Side-chain edits in a minibinder against TcpC

A tryptophan in a loop is the most distinctive residue at the site studied on the conjugative transposon protein TcpC from Eubacteriales. The designs were variants of a 76-residue minibinder. All structures were modelled, and every effect on binding was a computational judgement of the predicted interface, not a measurement.

Target sequence, possibly one domain of the protein: MLRRYKNFTAIDTHTVHEKEIIQLRLNDTNGIENFVKNFAKAYYSWDTSKEAIEARTTEISKYLTKELQDLNSDTIRTDIPNSATVTNVLVWNVKQSGTDDFTVAYEVDQQVKEGEQTQAVIENYTVTVHVDKGGAMVITQNPTLVLHKDDNWKIVE

Starting binder sequence: QRIAFFRFDYEGVSPKEALRRIIRALPMLRREDIREAKAIEDDPEKARRLIELLQEKAGEMSPGEVFRWALEELSQ

Predicted complex (target, then binder):
């Protein structure tokens, strides 16, 4: 049993610089993970009343650039047949994709309701998070839906 | 920076299954647009083309706008 679960880090004899880079990324990612989880709880939950639509728009705007706020505005939307509630968010990967930019891969579990029907929906997404010098975070890429069978991109190296 | 919001694995996901997952995953799509998309889902060429159109403009329009636009483009 235990031999199948041996930790790669026990054999890591690479340079100190590589270990320092990995440690810095780990220390920086807790805030990014929480930021994305809170965003996803709001973004992937919706209801059909005007009040719910406005509340969702206000809440998700806290996470988005102005450009993305405008892109995701639904102030005139009517005739939406369903509602959704997030039941879980699991961040699989936080990868630095630029000096101050991180690509975050995550899973969202939802219950989607239409009439009397309720359906469990599990899908995977990515966003890009920019972290400024003061530590403030903002999403700079609209969520990307990832459709594939193989979840090997979820494995953190 | 804007990037397409989905990918396919041709061995793992059919155009019909991909379209159904997109419809379920995108927030706050309009009933009429969902109905039109479902009406073509059994035609793999139309389903694939609709998904391609959605990918092309996803970063330039809201989910509802890109869906309406893509359905209109498909009808030409």
């Amino acid at each position: 049993m235990l031999r199948r679960y041996k930790n790669f880090t026990a054999i890591d004899t690479h340079t100190v610089h590589e270990k320092e880079i990995i440690q810095l990324r780990l220390n920086d990612t807790n805030g990014i993970e929480n930021f994305v989880k809170n965003f996803a709880k709001a973004y992937y939950s919706w209801d059909t009343s005007k009040e719910a639509i406005e509340a969702r728009t206000t809440e998700i705007s806290k996470y988005l650039t102005k450009e993305l706020q405008d892109l995701n505005s639904d102030t005139i939307r009517t005739d939406i047949p369903n509602s959704a509630t997030v039941t879980n968010v699991l961040v699989w990967n936080v990868k630095q994709s630029g000096t101050d930019d991180f690509t975050v891969a995550y899973e969202v579990d939802q219950q989607v309701k239409e009439g009397e029907q309720t359906q469990a929906v599990i899908e995977n997404y990515t966003v890009t998070v920019h972290v400024d010098k003061g530590g403030a975070m903002v999403i700079t890429q609209n969520p990307t839906l990832v459709l594939h069978k193989d979840d090997n991109w979820k494995i953190v190296e | 920076q804007r990037i397409a919001f989905f990918r396919f694995d041709y061995e793992g996901v059919s155009p019909k299954e991909a379209l159904r997952r997109i419809i379920r995953a995108l927030p706050m799509l309009r009933r009429e647009d969902i109905r039109e998309a479902k009406a073509i889902e059994d035609d793999p060429e139309k389903a694939r083309r609709l998904i391609e159109l959605l990918q092309e403009k996803a970063g330039e329009m809201s989910p509802g706008e890109v869906f309406r636009w893509a359905l209109e483009e498909l009808s030409q």

In the starting model, binder Pro27 and Met28 lay against that tryptophan, Trp46. Binder Phe6 and Ile22 covered target strand residues Leu145 and Leu147, and binder Arg21 formed a salt bridge with target Glu123. Each variant was compared with the parent sequence, meaning the best design up to that point. All edits refer to the binder.

The pair I22V and I34V greatly weakened predicted affinity. Ile22, in the binder's first helix, had packed against target Leu145 and Leu147, and Ile34, in the second, against target Pro81. The variant could not be placed confidently. Each valine is one carbon shorter and may have loosened the packing, but the two effects could not be separated.

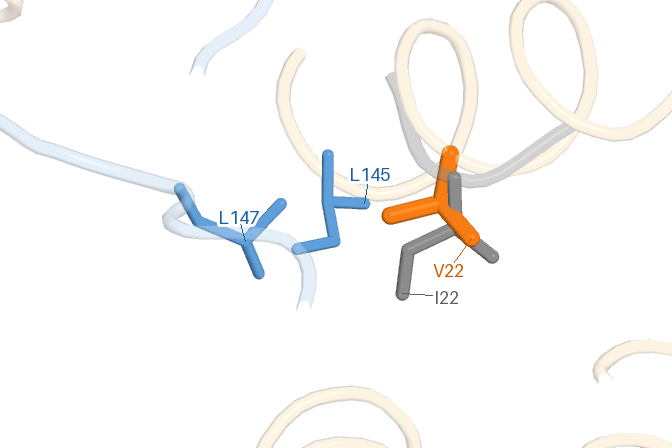
I22V beside target Leu145 and Leu147, with the old side chain in gray, the new one in orange and target residues in blue. The close-ups each come from a single predicted structure, whose polar contacts are dashed; some don't hold up in repeat predictions, and the text doesn't count them.

In the F6L and R30K variant, the modelled interaction was much weaker. Binder Phe6 had extended from a strand onto target Leu145 and Leu147, whereas loop residue Arg30 only grazed the target around Asp79. No reliable pose emerged. Because lysine retains the positive charge, loss of the aromatic ring seemed the likelier cause, though neither edit was isolated.

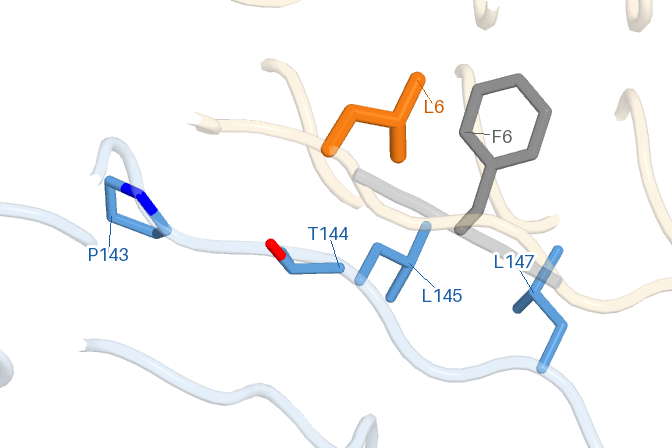
F6L laid onto the parent's pose, with target Pro143, Thr144, Leu145 and Leu147.

For this binder, D9L was predicted to hinder binding. Asp9, in a binder loop, had rested against target His148, and the leucine variant had no dependable placement. Leucine is similar in size but cannot make side-chain hydrogen bonds, which suggested that a polar group suited this position better.

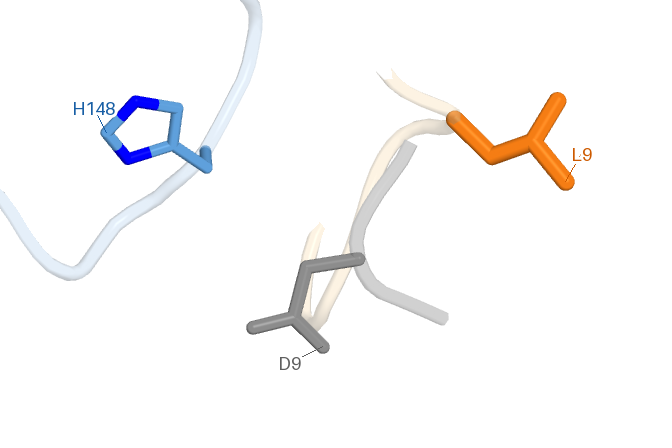
D9L laid onto the parent's pose, with target His148.

Combining M28W with L29Y lowered predicted affinity. In the binder loop after the first helix, Met28 had nestled among target Trp46, Ile53, Arg56 and Ile80, while Leu29 brushed Ile80 and Pro81. The variant's pose was uncertain. A rigid indole may have been too bulky for the space that flexible methionine occupied, although the tyrosine could also have contributed.

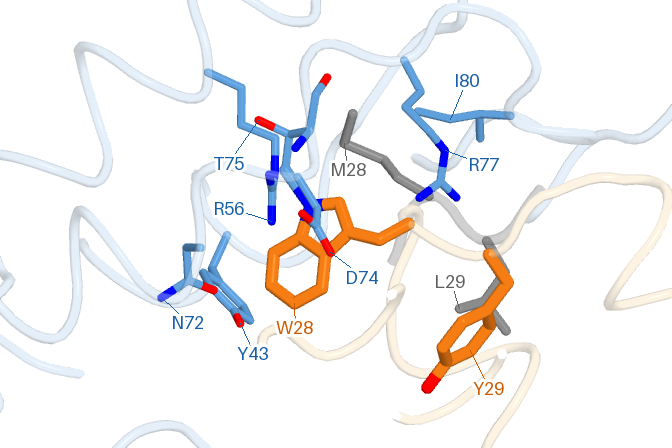
M28W and L29Y with target Tyr43, Arg56, Asn72, Asp74, Thr75, Arg77 and Ile80.

Together, I22L and M28V sharply weakened computed affinity. They altered the binder's contacts with both the target's Leu145 and Leu147 patch and its Trp46 pocket, and no convincing complex resulted. Leucine branches differently from isoleucine, and valine has less reach than methionine, so either could have spoiled the fit.

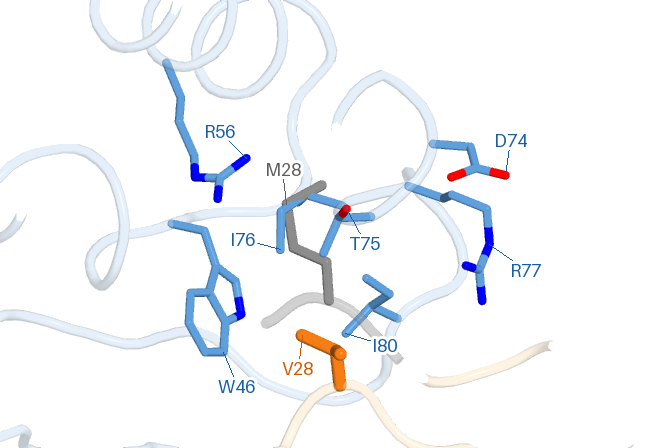
M28V with target Trp46, Arg56, Asp74, Arg77, Ile80 and nearby residues.

In the F6I variant, the predicted interaction was greatly weakened. With binder Phe6 no longer available to cover target Leu145 and Leu147, the model found no trustworthy pose. This single edit indicated that hydrophobicity was not sufficient here. As with F6L, the broad, flat ring was probably what was missing.

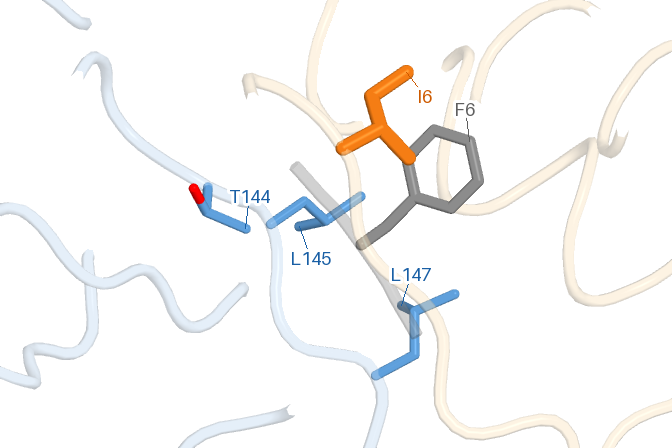
F6I with target Thr144, Leu145 and Leu147.

F67M was predicted to help binding. Position 67 lay in the binder's fourth helix, and neither phenylalanine nor methionine made a persistent contact with the target. The contacts therefore did not explain the gain, which may have come from the binder's internal packing. This variant became the parent sequence.

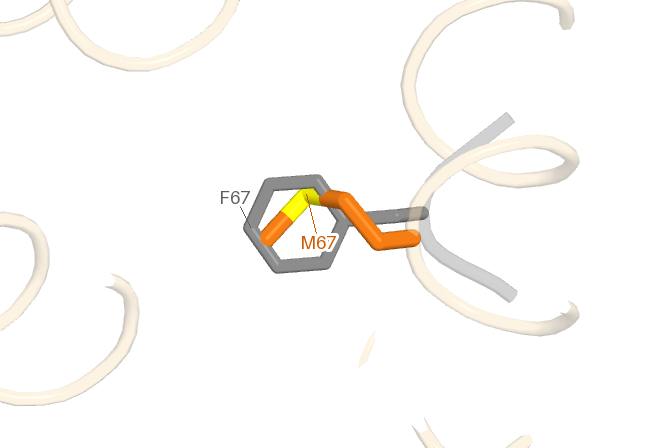
F67M, with no target residue close enough to be drawn.

Adding F5G and R35D raised predicted affinity. Neither binder loop position 5 nor second-helix position 35 held a stable target contact in the parent or the variant. The pose shifted, and binder Arg21 lost a hydrogen bond to the backbone of target Leu147. Glycine's flexibility or the charge reversal may have favored the new placement, but the contacts gave no direct explanation. Both edits were carried forward alongside F67M.

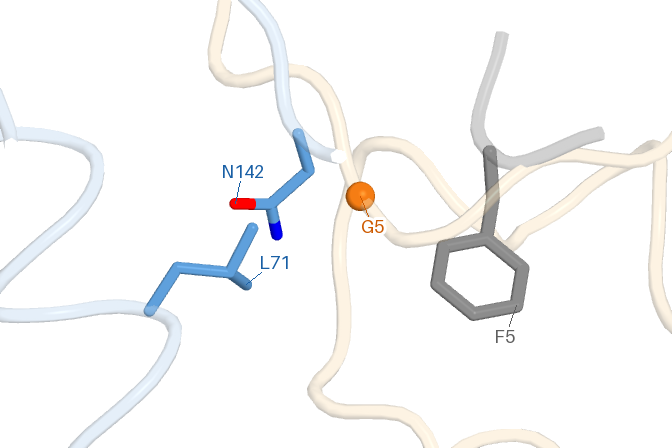
F5G with target Leu71 and Asn142, the old binder laid onto the new pose.

D9R with L26F greatly weakened expected affinity. In the current parent, binder Asp9 had no lasting target contact, and loop residue Leu26 only skimmed target Trp46. The variant could not be positioned with confidence. Both replacements added bulk and one reversed a charge, possibly disturbing the binder's loops, but such sparse contacts left the cause open.

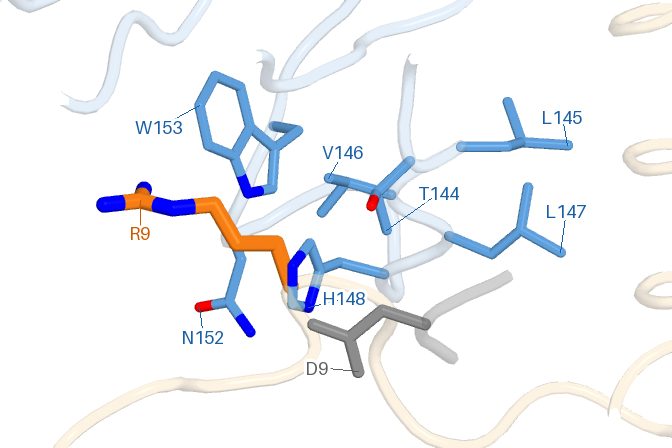
D9R laid onto the parent's pose, with target Thr144 through His148, Asn152 and Trp153.

In the V13E and L29N variant, the computed interaction was far weaker. Binder Val13 had packed from a loop against target Leu147 and His148, and glutamate lost that contact. Asn29, like the leucine before it, only grazed target Asp79, Ile80 and Pro81. The pose shifted, bringing binder Phe6 against target Asn124. A charge beside Leu147 was a plausible cause, although L29N also removed a nonpolar group.

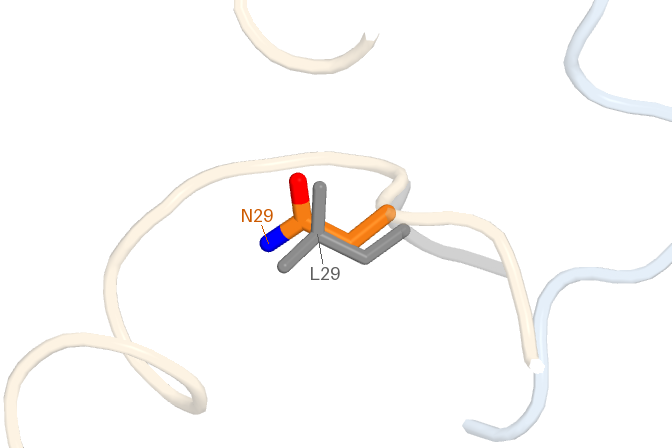
L29N, with no target residue close enough to be drawn.

For this binder, R21E with R24I hindered predicted binding. Both first-helix arginines had formed salt bridges with target Glu123, and Arg21 had also hydrogen-bonded to the backbone of target His148. Glu21 still touched target Leu147 but placed a negative charge near Glu123, while Ile24 packed against target Val121. Binder Asp9 gained a hydrogen bond to His148, and binder Ile22 lost contact with Leu147. Trading attraction for repulsion probably outweighed the new contacts.

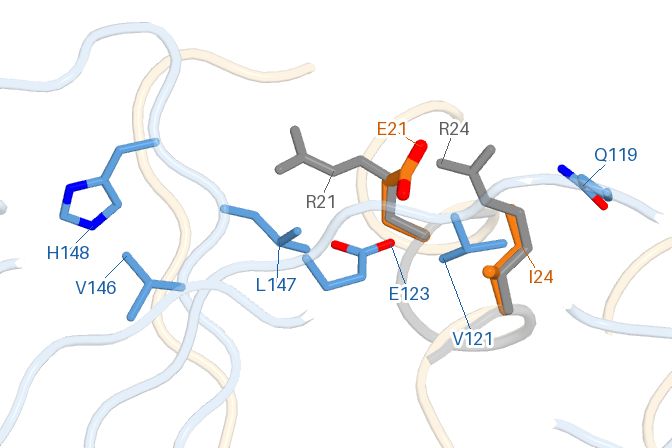
R21E and R24I with target Gln119, Val121, Glu123, Val146, Leu147 and His148.

M28I left predicted affinity about level. Isoleucine kept methionine's contacts with target Trp46, Ile53, Arg56 and Ile80 and also reached Arg77. New hydrogen bonds linked binder Glu11, Arg21 and Ser62 to target His148, Leu147 and Arg77, respectively, without a net benefit. The pocket appeared to accept another medium-sized nonpolar residue, and the parent sequence was retained.

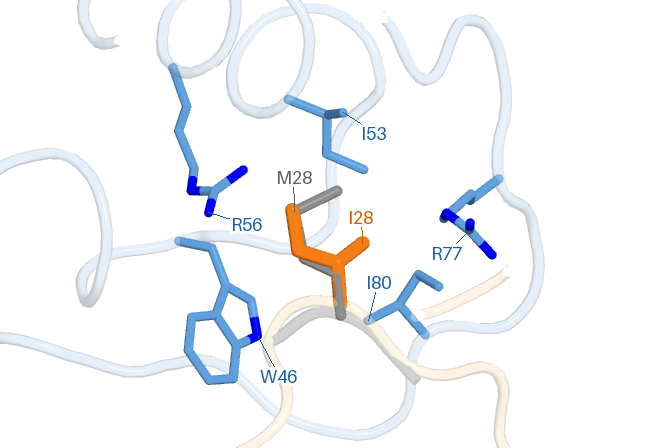
M28I with target Trp46, Ile53, Arg56, Arg77 and Ile80.

V13I with R24P improved predicted affinity. Binder Ile13 preserved valine's packing against target Leu147 and His148 and extended it to Lys149. Binder Pro24 gave up the salt bridge to target Glu123 and settled against Val121. Better nonpolar coverage may have more than repaid that loss, with Arg21 still available to pair with Glu123. Neither edit could be credited alone, and both entered the parent sequence.

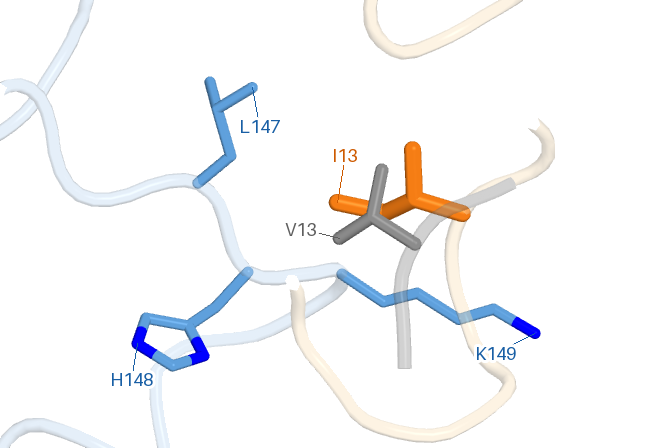
V13I with target Leu147, His148 and Lys149.

In the R21N and L29I variant, the modelled interaction was greatly weakened. Binder Asn21 still touched target Leu147 but lost arginine's salt bridge to Glu123 and its hydrogen bond to the His148 backbone. Ile29 remained at the fringe, near target Ile80. New contacts from binder Ile3, Arg7 and Asp9 did not compensate. Asparagine was presumably unable to replace a long, positively charged side chain.

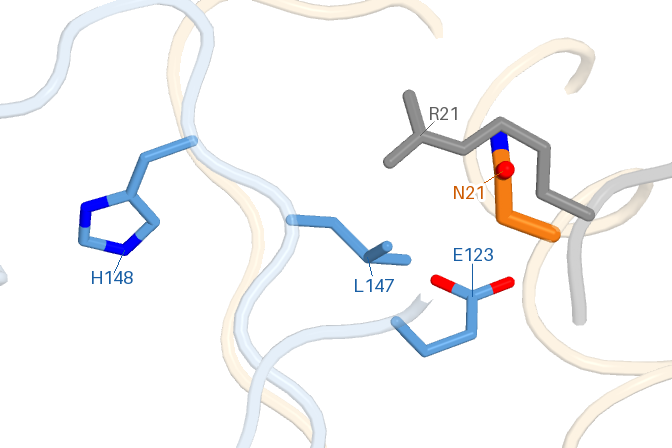
R21N with target Glu123, Leu147 and His148.

P24R with K38L was predicted to hinder binding. The restored binder arginine only brushed target Gln119 and Val121, losing proline's packing without recovering the Glu123 salt bridge. Position 38, in the binder's second helix, had no consistent target contact either way, and binder Ala25 gained contact with target Leu145. The result was compatible with a benefit from Pro24, although an indirect effect of K38L remained possible.

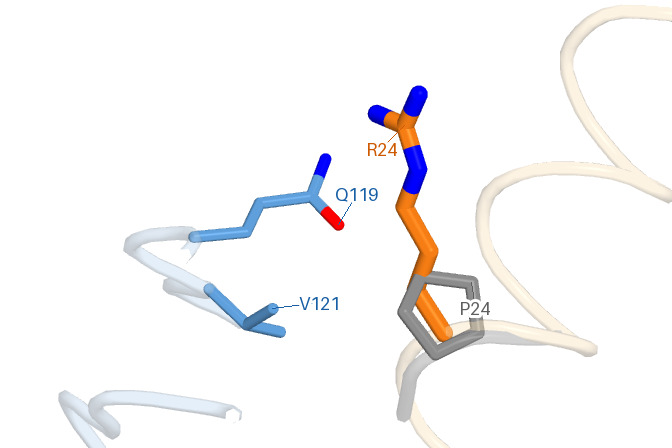
P24R with target Gln119 and Val121.

L26N with S62T brought a large drop in predicted affinity. These binder loop positions lost their light contacts with target Trp46 and Leu71, respectively. The pose shifted, and binder Gly5 and Arg7 made new contacts around target Asn142. However, binder Pro24 left target Val121, Pro27 left target Tyr43, and Arg21 lost its hydrogen bond to target His148. Leu26 may have supported the loop bearing Pro27 and Met28, though S62T could have shared responsibility.

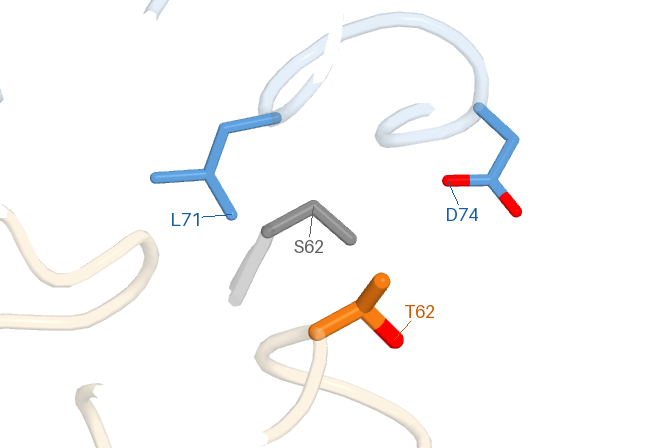
S62T with target Leu71 and Asp74.

F6M with R21Q greatly weakened computed affinity. Binder Met6 packed against target Tyr125 instead of Leu145. Binder Gln21 kept contact with target Leu147 but lost the Glu123 salt bridge and the His148 hydrogen bond. Binder Ala4, Arg7 and Asp9 gained backbone hydrogen bonds along the target from Asn142 to Leu145, yet these apparently could not offset removing both the ring and the charge.

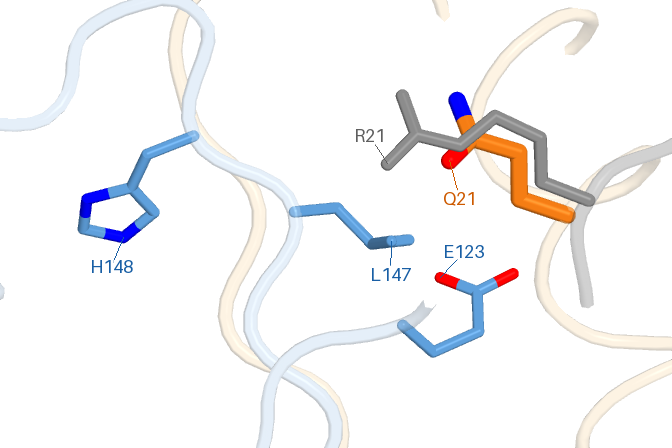
R21Q with target Glu123, Leu147 and His148.

The best design overall carried F5G, V13I, R24P, R35D and F67M. Its predicted binding was far better than that of the starting design, and its interface was modelled with confidence.

Final binder sequence: QRIAGFRFDYEGISPKEALRRIIPALPMLRREDIDEAKAIEDDPEKARRLIELLQEKAGEMSPGEVMRWALEELSQ

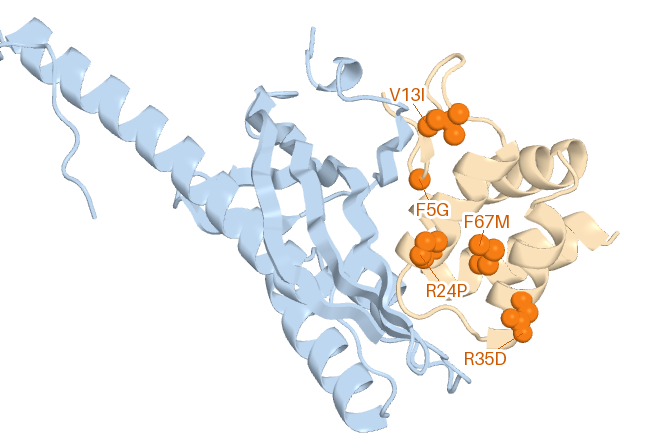
The final complex, with the target in pale blue, the binder in pale orange and side chains that differ from the start as orange spheres.

The predictions favored a binder that covered two nonpolar regions of TcpC. At the target strand, binder Arg7 and Asp9 made backbone hydrogen bonds to Leu145 and Leu147, and the preferred side chains were an aromatic ring at position 6 and isoleucines at 13 and 22. At the target's Trp46 pocket, binder position 28 suited methionine or isoleucine, with Pro27 resting on Tyr43 and Trp46. Binder Arg21 supplied the positive partner for target Glu123, and compact Pro24 covered target Val121. Binder Arg31 and Ile34 lay against target Pro81, with Arg31 also bonded through its backbone to Asp79. Binder Glu65 remained near the like charge of target Asp74, an untested potential liability.

The predictions argued against losing the ring at binder position 6, removing or reversing the charge at 21, and placing a charge at 13. Variants with valine or tryptophan at 28, leucine or arginine at 9, or any tested replacement of Ile22, Leu26 or Leu29 also fared worse. Most of these edits were made in pairs, so only F6I and D9L were individually predicted to be harmful.